# Mutations in an antibody Fv designed against a RelE/ParE family toxin

Target, a type II toxin-antitoxin system toxin of the RelE/ParE family: MKFDFHEEAEKEFFATIEYYEECQIGLGLRFSKEVYATIQRICEYPHAWSQIDPKTRRCLTTRFPYGILYRITENKILIMAVMNLFRKPGYWKNR

Starting Fv: VH: EVKLVESGGGLVKPGGSLKLSCAASGFNFRFTFFSWVRQTPEKRLEWVVSIPPSGLKYYLDSVKGRFTVSRDNARNILYLQMTSLRSEDTAMYFCARDQIDYDDLSDRMDVWGAGTSVTVSS VL: DVLMTQTPLSLPVSLGDQASISCRSSQTIDEDDDDYTLDWFLQKPGQSPKLLIYKVSNRFSGVPDRFSGSGSGTDFTLKISRVEAEDLGVYYCFQSSLTPRTFGGGTKLEIK

Modelled complex:
């Protein structure tokens, strides 16, 4: 199944990459790979992951404290958030 | 068929500029990681830059500030803009697909182009 | 930077011989054996490098089983059990565990 990013989710993702790269050279690259690995699991098994509201599901990254929030539309996965798990939920709902 | 084709190489004087292209086909370009690798006349291979689908690019220190990569997702083309060229930049330049193993996040350059030659000489 | 040192620089063989190529890193690439990103490439004359072995010991698609890789820590080896004419060329090891990613200097496999 194909996927795309909501504009605000993509901005969030880029900002997090930069944050990790400032912590350690190469860590942003590892984070980027982790996010795409999680998206691959979502695209392979779109209905396997926890539903967090009627339209939205969440698949967790393995090595970072992040949840990838997504919605299933027609034949496409739309990534709604690249969410730090310590952030208050709900900010993506208006996306 | 997965395929990468470089172009844009040539002869240029020190301090000059060139823009290399890498045309890709047969796979999902927009979400693919790439690298540029060069091979010197002495046959040494040198990684130049890693290019994630989006966000930061990771340059070899000796080219940082002089080389800039970009992607044209509509046309499936990578670019390597080279400026302030030096004799030590003389090499065959390859683009390569970085296939990610999503179980452990390792990568491997599994598909290479045939390369394009850059000569920096007076 | 991680220096990758290959030995020998040139390896003359007869067809059918076993060949062994060493690659040594200047520091431990990764202490988790499953996370070593140490690859081997073969570059035949007039061609681009081709992936042969990835993650130390995994043969890439289409690579004959006479090729095998092994090693850990700082010491890695590529073996060819019976050299064929198509195996001639230059072999490079490559690490991508640490930035910058670095190649070995190459080992030329050639006929005596």

Residues are numbered sequentially along each chain, not by an antibody scheme. Binder residues are labelled heavy or light, and all others belong to the target. Structures and outcomes alike are model predictions, and experiments might show different effects.

The site is largely helical, and the starting Fv meets it through the heavy chain. CDR-H1 covers target F3, F5 and Y36 and pairs with E10, CDR-H2 lies along F14, I17, E21 and L29, and CDR-H3 runs from K33 to Q40 and reaches R63. Each mutant is built on and compared with the incumbent, the best design so far.

Mutant 1. The mutation is Y to N at heavy position 58, where tyrosine packs against target E21 and L29 and hydrogen-bonds to E21 and the L29 backbone. By the model, the mutant is less likely to bind, and it is dropped. No reliable placement on the target emerges. Asparagine can form hydrogen bonds but probably lacks the reach and surface of the ring.

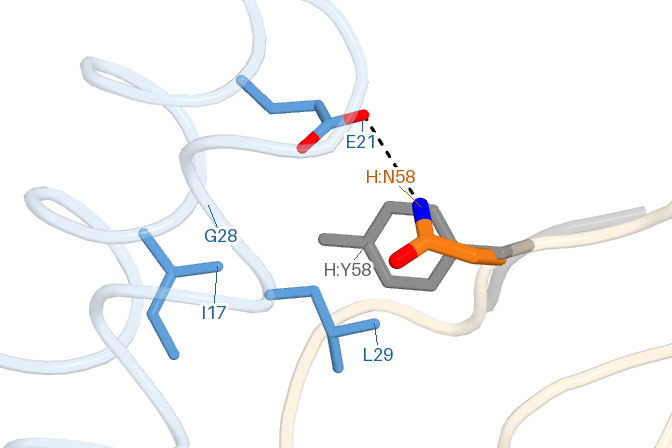
Heavy Y58N near target I17, E21, G28 and L29, with the old side chain gray, the new one orange and target residues blue. In every panel, a dashed line is a polar contact in that particular model; only those that persist from model to model count as bonds in the text.

Mutant 2. T becomes L at light position 99, a CDR-L3 residue with no consistent target contact. The model finds this mutant more likely to bind, and it becomes the incumbent. Leucine reaches target I25, G26 and L29. Covering this nonpolar patch apparently outweighs the loss of a backbone hydrogen bond from heavy L105 to target K33.

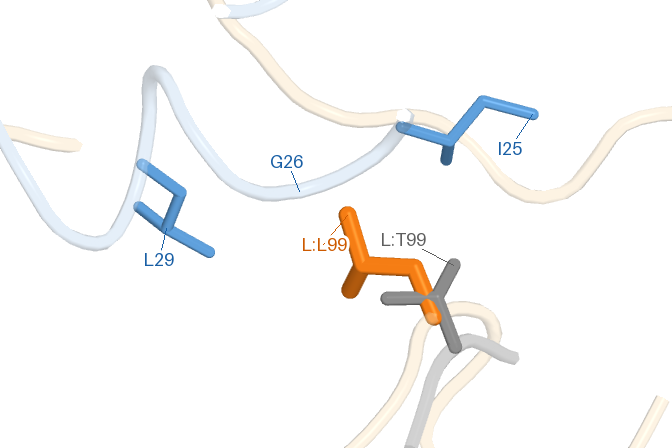
Light T99L with target I25, G26 and L29.

Mutant 3. Y is changed to W at heavy position 58, replacing the ring that rests on target E21 and L29. Binding is about as likely as before, by the model, so the incumbent stays. Tryptophan retains both contacts and the E21 hydrogen bond and adds I17 and G28, but gives up the bond to the L29 backbone. The gain and loss may cancel.

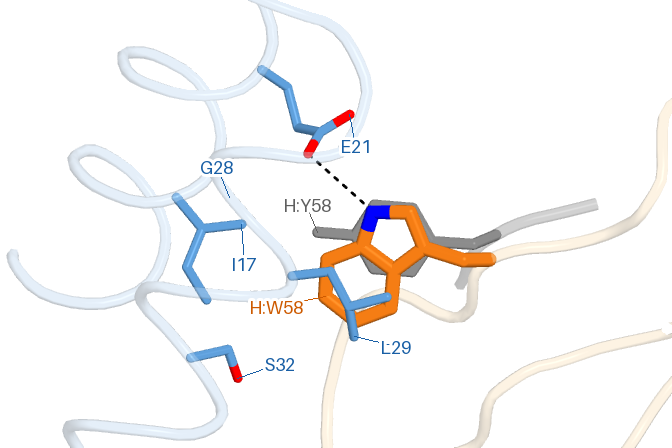
Heavy Y58W with target I17, E21, G28, L29 and S32.

Mutant 4. The mutations are F to W at heavy position 31 and Y to N at heavy position 102. Heavy F31 touches target F3, while heavy Y102 lies against A37 and Q40 and hydrogen-bonds to the latter. The pair is much less likely to bind, by the model, and is discarded. The tryptophan spreads over target F3, F5 and Y36, but the asparagine only grazes its helix, and heavy R30 and D103 lose polar contacts. The short asparagine is the likelier cause, though it is not tested alone.

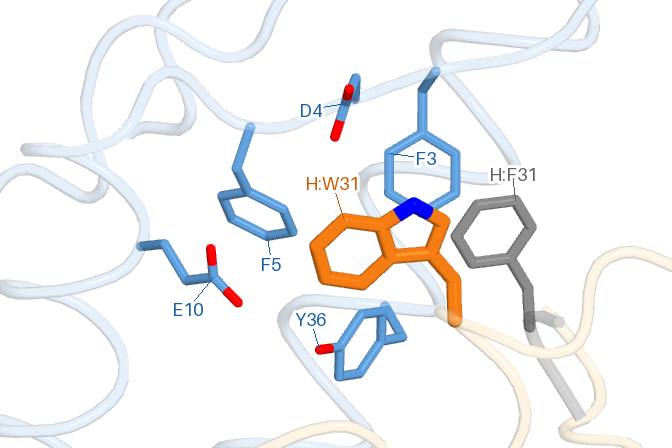
Heavy F31W with target F3, D4, F5, E10 and Y36.

Mutant 5. L to A at heavy position 105 is combined with R to F at light position 101. The leucine contacts target K33, E34 and R63, and the arginine has no regular partner on the target. The model rates the combination more likely to bind, and both mutations are kept. Alanine still touches K33 and E34, while phenylalanine settles on target L29. A ring plausibly suits that leucine better than a charge does, but the two contributions cannot be separated.

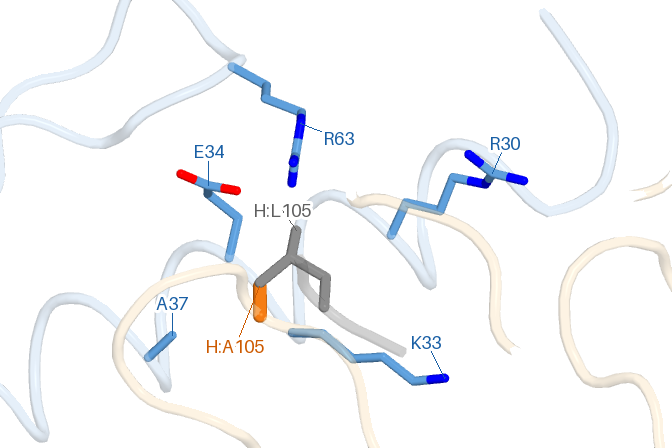
Heavy L105A with target R30, K33, E34, A37 and R63.

Mutant 6. F becomes V at heavy position 33, and A becomes N at heavy position 105. The phenylalanine lies across target S32, K33 and Y36, and the alanine meets K33 and E34. This mutant is less likely to bind in the model and is not retained. The Fv shifts, leaving valine on target L29 and K33, away from Y36, and asparagine beside R63 with a hydrogen bond to T62. Removing a central ring may unseat the interface, although the asparagine could also contribute.

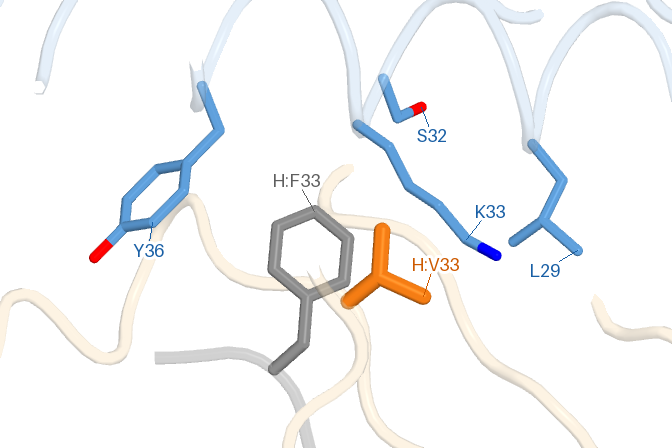
Heavy F33V with target L29, S32, K33 and Y36.

Mutant 7. The heavy mutations are F to W at position 31, F to Y at position 33 and Y to E at position 58, joined by D to G at light position 34. The heavy-chain rings cover target F3, F5 and Y36, then S32, K33 and Y36, then E21 and L29, respectively; the aspartate only brushes R63. Binding is far less likely, by the model, and the incumbent stands. The Fv has no dependable position on the target. Glutamate in place of a ring beside target E21 is a plausible culprit, but no mutation is isolated.

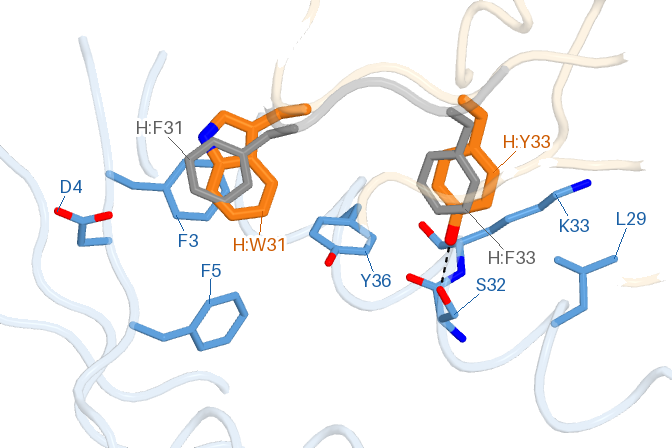
Heavy F33Y and F31W with target F3, D4, F5, L29, S32, K33 and Y36.

Mutant 8. The mutation is Y to K at heavy position 102, which now contacts target Q40 and R41 and hydrogen-bonds to R41 through its backbone. By the model, the mutant is more likely to bind, and it takes over as incumbent. Lysine preserves these interactions and extends to target E44, forming a salt bridge. Its long chain seems to replace the ring's packing while delivering a complementary charge.

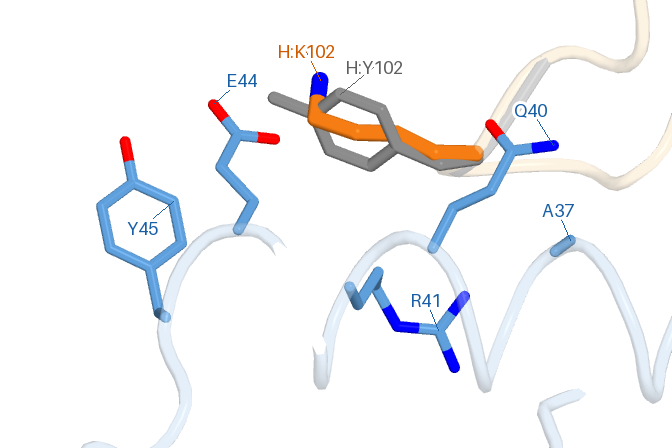
Heavy Y102K with target A37, Q40, R41, E44 and Y45.

Mutant 9. I is shortened to V at heavy position 100, which sits against target K33 and A37. The predicted likelihood of binding hardly moves, and isoleucine stays. Valine keeps K33, loses A37 and makes a backbone hydrogen bond to Q40, so either branched side chain appears adequate.

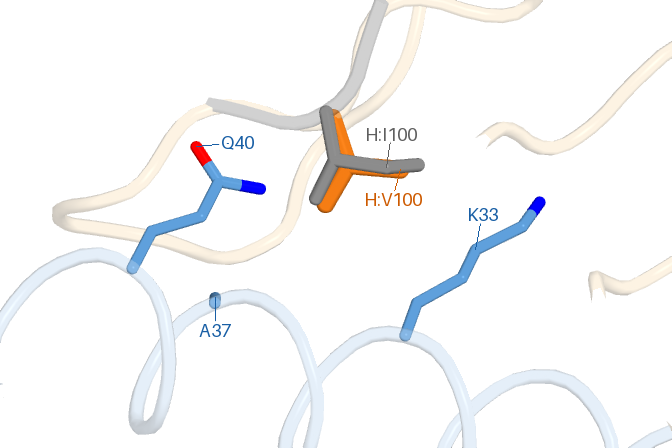
Heavy I100V with target K33, A37 and Q40.

Mutant 10. F to W at heavy position 31 accompanies Y to W at heavy position 58. The old rings contact target F3 and Y36, and E21 and L29, respectively. The model judges the mutant more likely to bind, and both tryptophans are carried forward. Heavy W31 adds target F5, while heavy W58 adds I17 and G28 and keeps a hydrogen bond to E21. Mutant 3 was neutral, which points toward position 31, but the background has since changed and the benefit may need both. Evidently heavy W31 is not harmful in every setting, despite mutants 4 and 7.

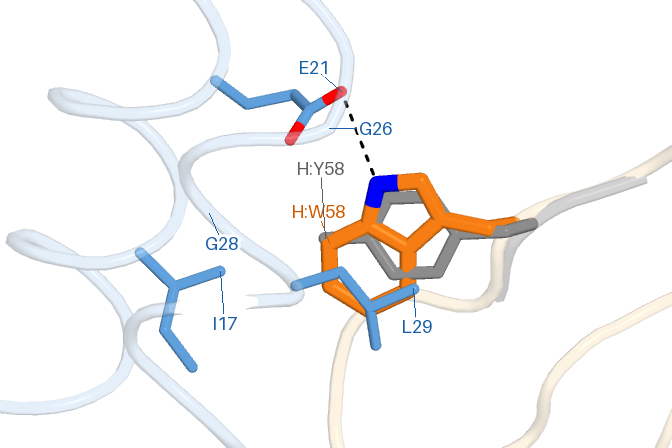
Heavy Y58W with target I17, E21, G26, G28 and L29.

Mutant 11. The mutations are P to I at heavy position 52, P to M at heavy position 53, D to I at light position 35 and L to Q at light position 98. Heavy P53 rests on target Y36; heavy P52 and light L98 just skim S32 and R30, respectively, and light D35 makes no lasting contact. Together they make binding more likely, by the model, and all are adopted. Heavy I52 meets target I17, heavy M53 covers F13, F14 and Y36, and heavy W31 extends to E10 and F13. The new light residues make little or no contact. Better filling of the hydrophobic surface by CDR-H2 is a reasonable explanation, though no single mutation can be credited.

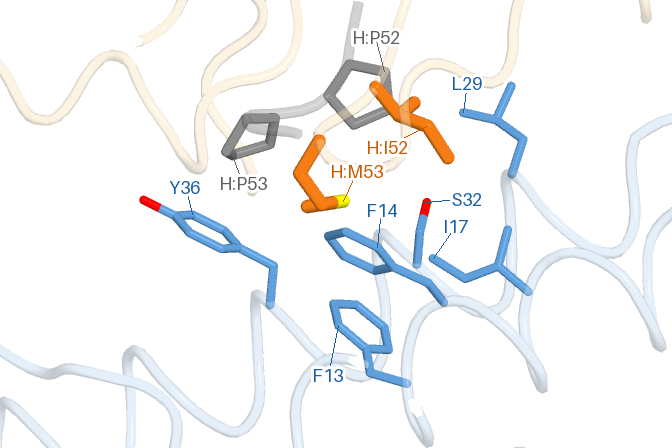
Heavy P53M and P52I with target F13, F14, I17, L29, S32 and Y36.

Mutant 12. L becomes K at heavy position 56, which leans on target E21. The model sees binding as about equally likely, and leucine remains. Lysine keeps that contact and forms a salt bridge with target E18. Such a pair may gain little over the interactions both charges already make with water.

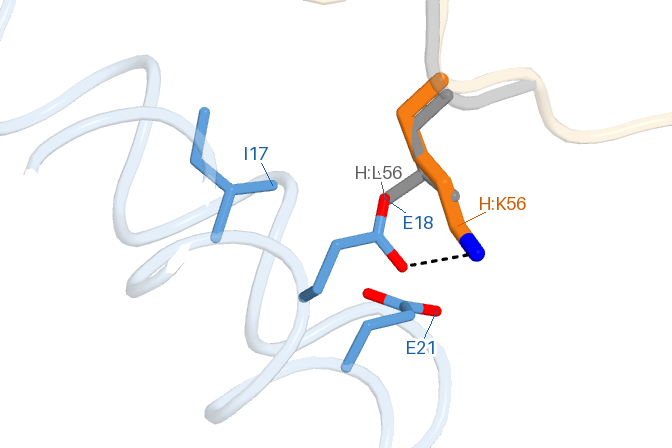
Heavy L56K with target I17, E18 and E21.

Mutant 13. W to L at heavy position 31 is paired with L to F at heavy position 56. The tryptophan spans target F3, F5, E10, F13, F14 and Y36, and the leucine touches E21. This mutant is much less likely to bind, by the model, and is set aside. Heavy L31 retains only F3, and heavy I52 and M53 change partners, although heavy F56 covers target F14, I17, E18 and E21. Emptying the aromatic cluster probably costs more than that coverage returns, but the phenylalanine may share responsibility.

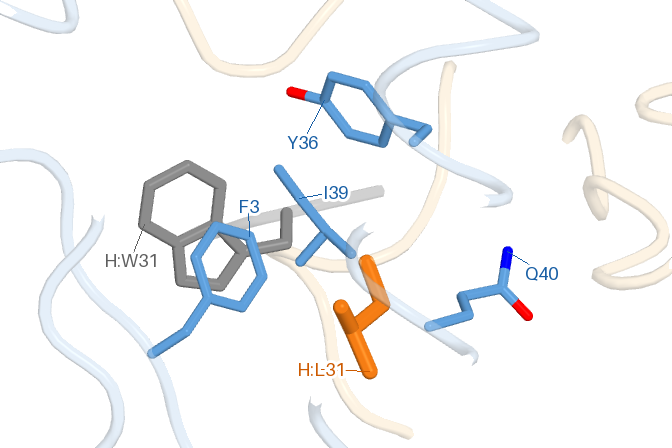
Heavy W31L with target F3, Y36, I39 and Q40, the old binder superposed on the new pose.

Mutant 14. K becomes E at heavy position 102, and E becomes W at light position 31. The lysine lies along target Q40 and R41 and pairs with E44; the glutamate's backbone hydrogen-bonds to target R30. Binding is neither clearly more nor less likely in the model, and neither mutation is kept. Heavy E102 preserves the packing and the backbone bond to R41 but faces the like charge of E44. Light W31 keeps its backbone bond and adds packing on target R30 and K33. That packing may offset the repulsion, or length may matter more than charge at heavy position 102.

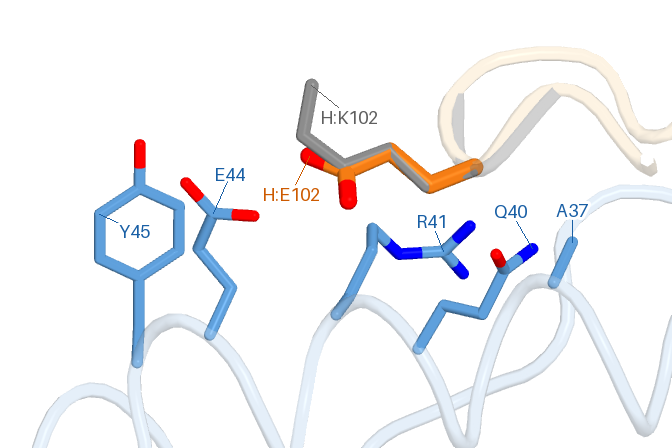
Heavy K102E with target A37, Q40, R41, E44 and Y45.

Mutant 15. The mutation is D to N at light position 32, which forms a salt bridge with target R63. By the model, the mutant is about as likely to bind as the incumbent, which remains. Asparagine makes no persistent contact, while light S97 and F101 engage target R30 and L29, respectively. The bridge appears dispensable or easily compensated.

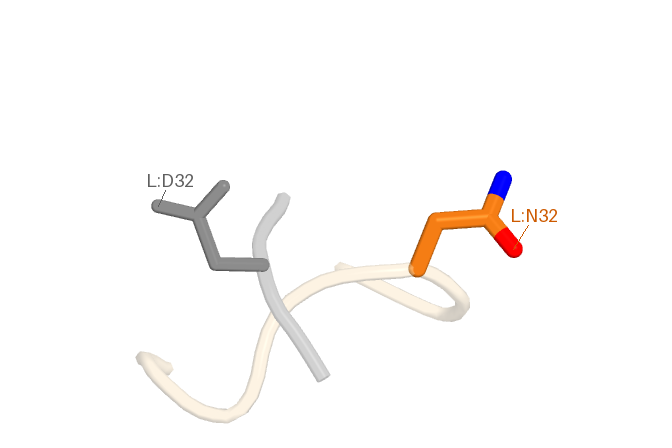
Light D32N, with the old binder superposed on the new pose and no target residue near enough to draw.

Mutant 16. I is changed to K at heavy position 52, which packs against target I17. The model makes binding far less likely, and the mutation is rejected. No credible bound arrangement is found. Lysine would presumably bury a charge among target I17 and L29, close to the positive K33.

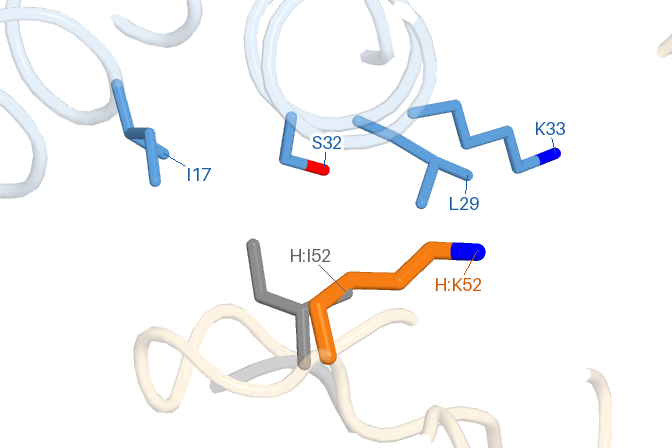
Heavy I52K superposed on the earlier design's pose, with target I17, L29, S32 and K33.

Mutant 17. M becomes W at heavy position 53, which contacts target F13, F14 and Y36. The mutant is less likely to bind, according to the model, so methionine stays. The new ring keeps these partners and adds F5, but heavy W31 loses target E10, F13 and F14. The two tryptophans seem to compete for space that flexible methionine can share.

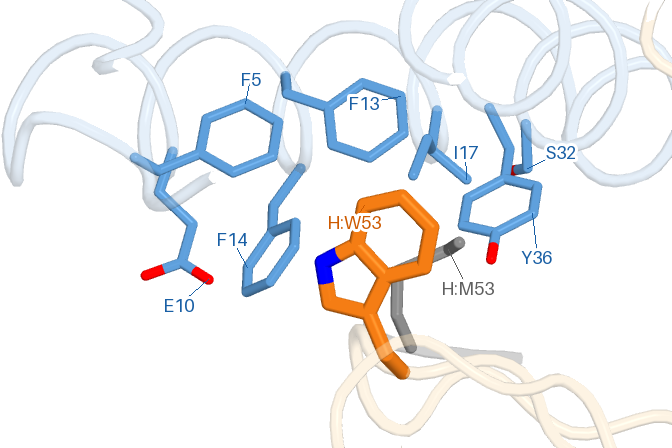
Heavy M53W with target F5, E10, F13, F14, I17, S32 and Y36.

Mutant 18. The mutation is N to V at heavy position 28, which only grazes target F3. The modelled likelihood of binding is essentially unchanged, and asparagine is retained. Valine finds no regular partner, consistent with a position at the rim of the interface.

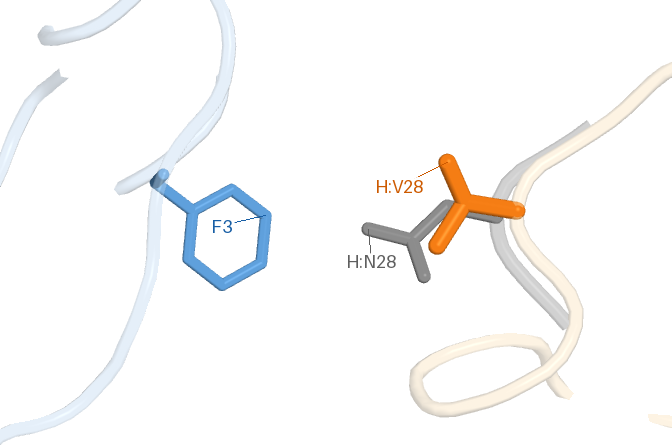
Heavy N28V with target F3.

The best design is mutant 11, which the model finds far more likely to bind than the starting Fv, with a confidently predicted interface. It carries heavy F31W, P52I, P53M, Y58W, Y102K and L105A, and light D35I, L98Q, T99L and R101F.

Final Fv: VH: EVKLVESGGGLVKPGGSLKLSCAASGFNFRWTFFSWVRQTPEKRLEWVVSIIMSGLKWYLDSVKGRFTVSRDNARNILYLQMTSLRSEDTAMYFCARDQIDKDDASDRMDVWGAGTSVTVSS VL: DVLMTQTPLSLPVSLGDQASISCRSSQTIDEDDDIYTLDWFLQKPGQSPKLLIYKVSNRFSGVPDRFSGSGSGTDFTLKISRVEAEDLGVYYCFQSSQLPFTFGGGTKLEIK

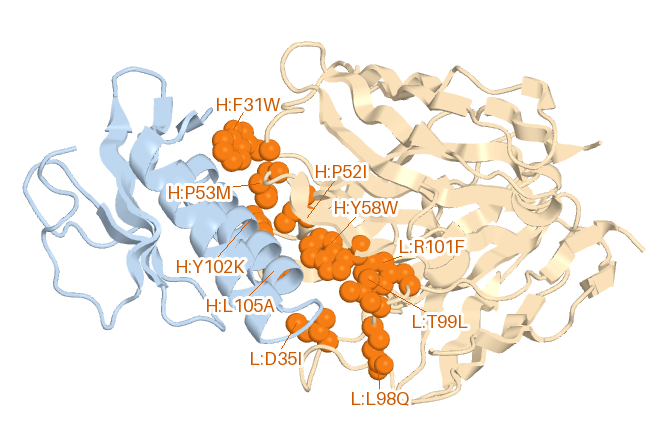
The final complex, with the target pale blue, the binder pale orange and side chains that differ from the start as orange spheres.

The predictions favor a hydrophobic core supplied by the heavy chain. They prefer a large aromatic at heavy 31 over target F3, F5, F13, F14 and Y36, a flexible nonpolar residue beside it at heavy 53, and a branched one at heavy 52 against target I17. Heavy 33 retains its phenylalanine across target L29 to Y36, and heavy 58 suits a ring that covers L29 and can hydrogen-bond to E21. In CDR-H3, a long side chain at heavy 102 follows target Q40 and R41, with lysine also pairing with E44, while heavy I100, A105 and D107 surround target K33. Nonpolar residues at light 99 and 101 accompany gains near target L29, although those contacts are not consistent in the final complex.

The predictions disfavor charge at heavy 52, a short polar residue at heavy 58 and a second bulky ring at heavy 53. Less certainly, because other mutations were present, they also disfavor shrinking heavy 31, 33 or 102. Adding or removing a peripheral salt bridge, at target E18 or R63, makes little predicted difference.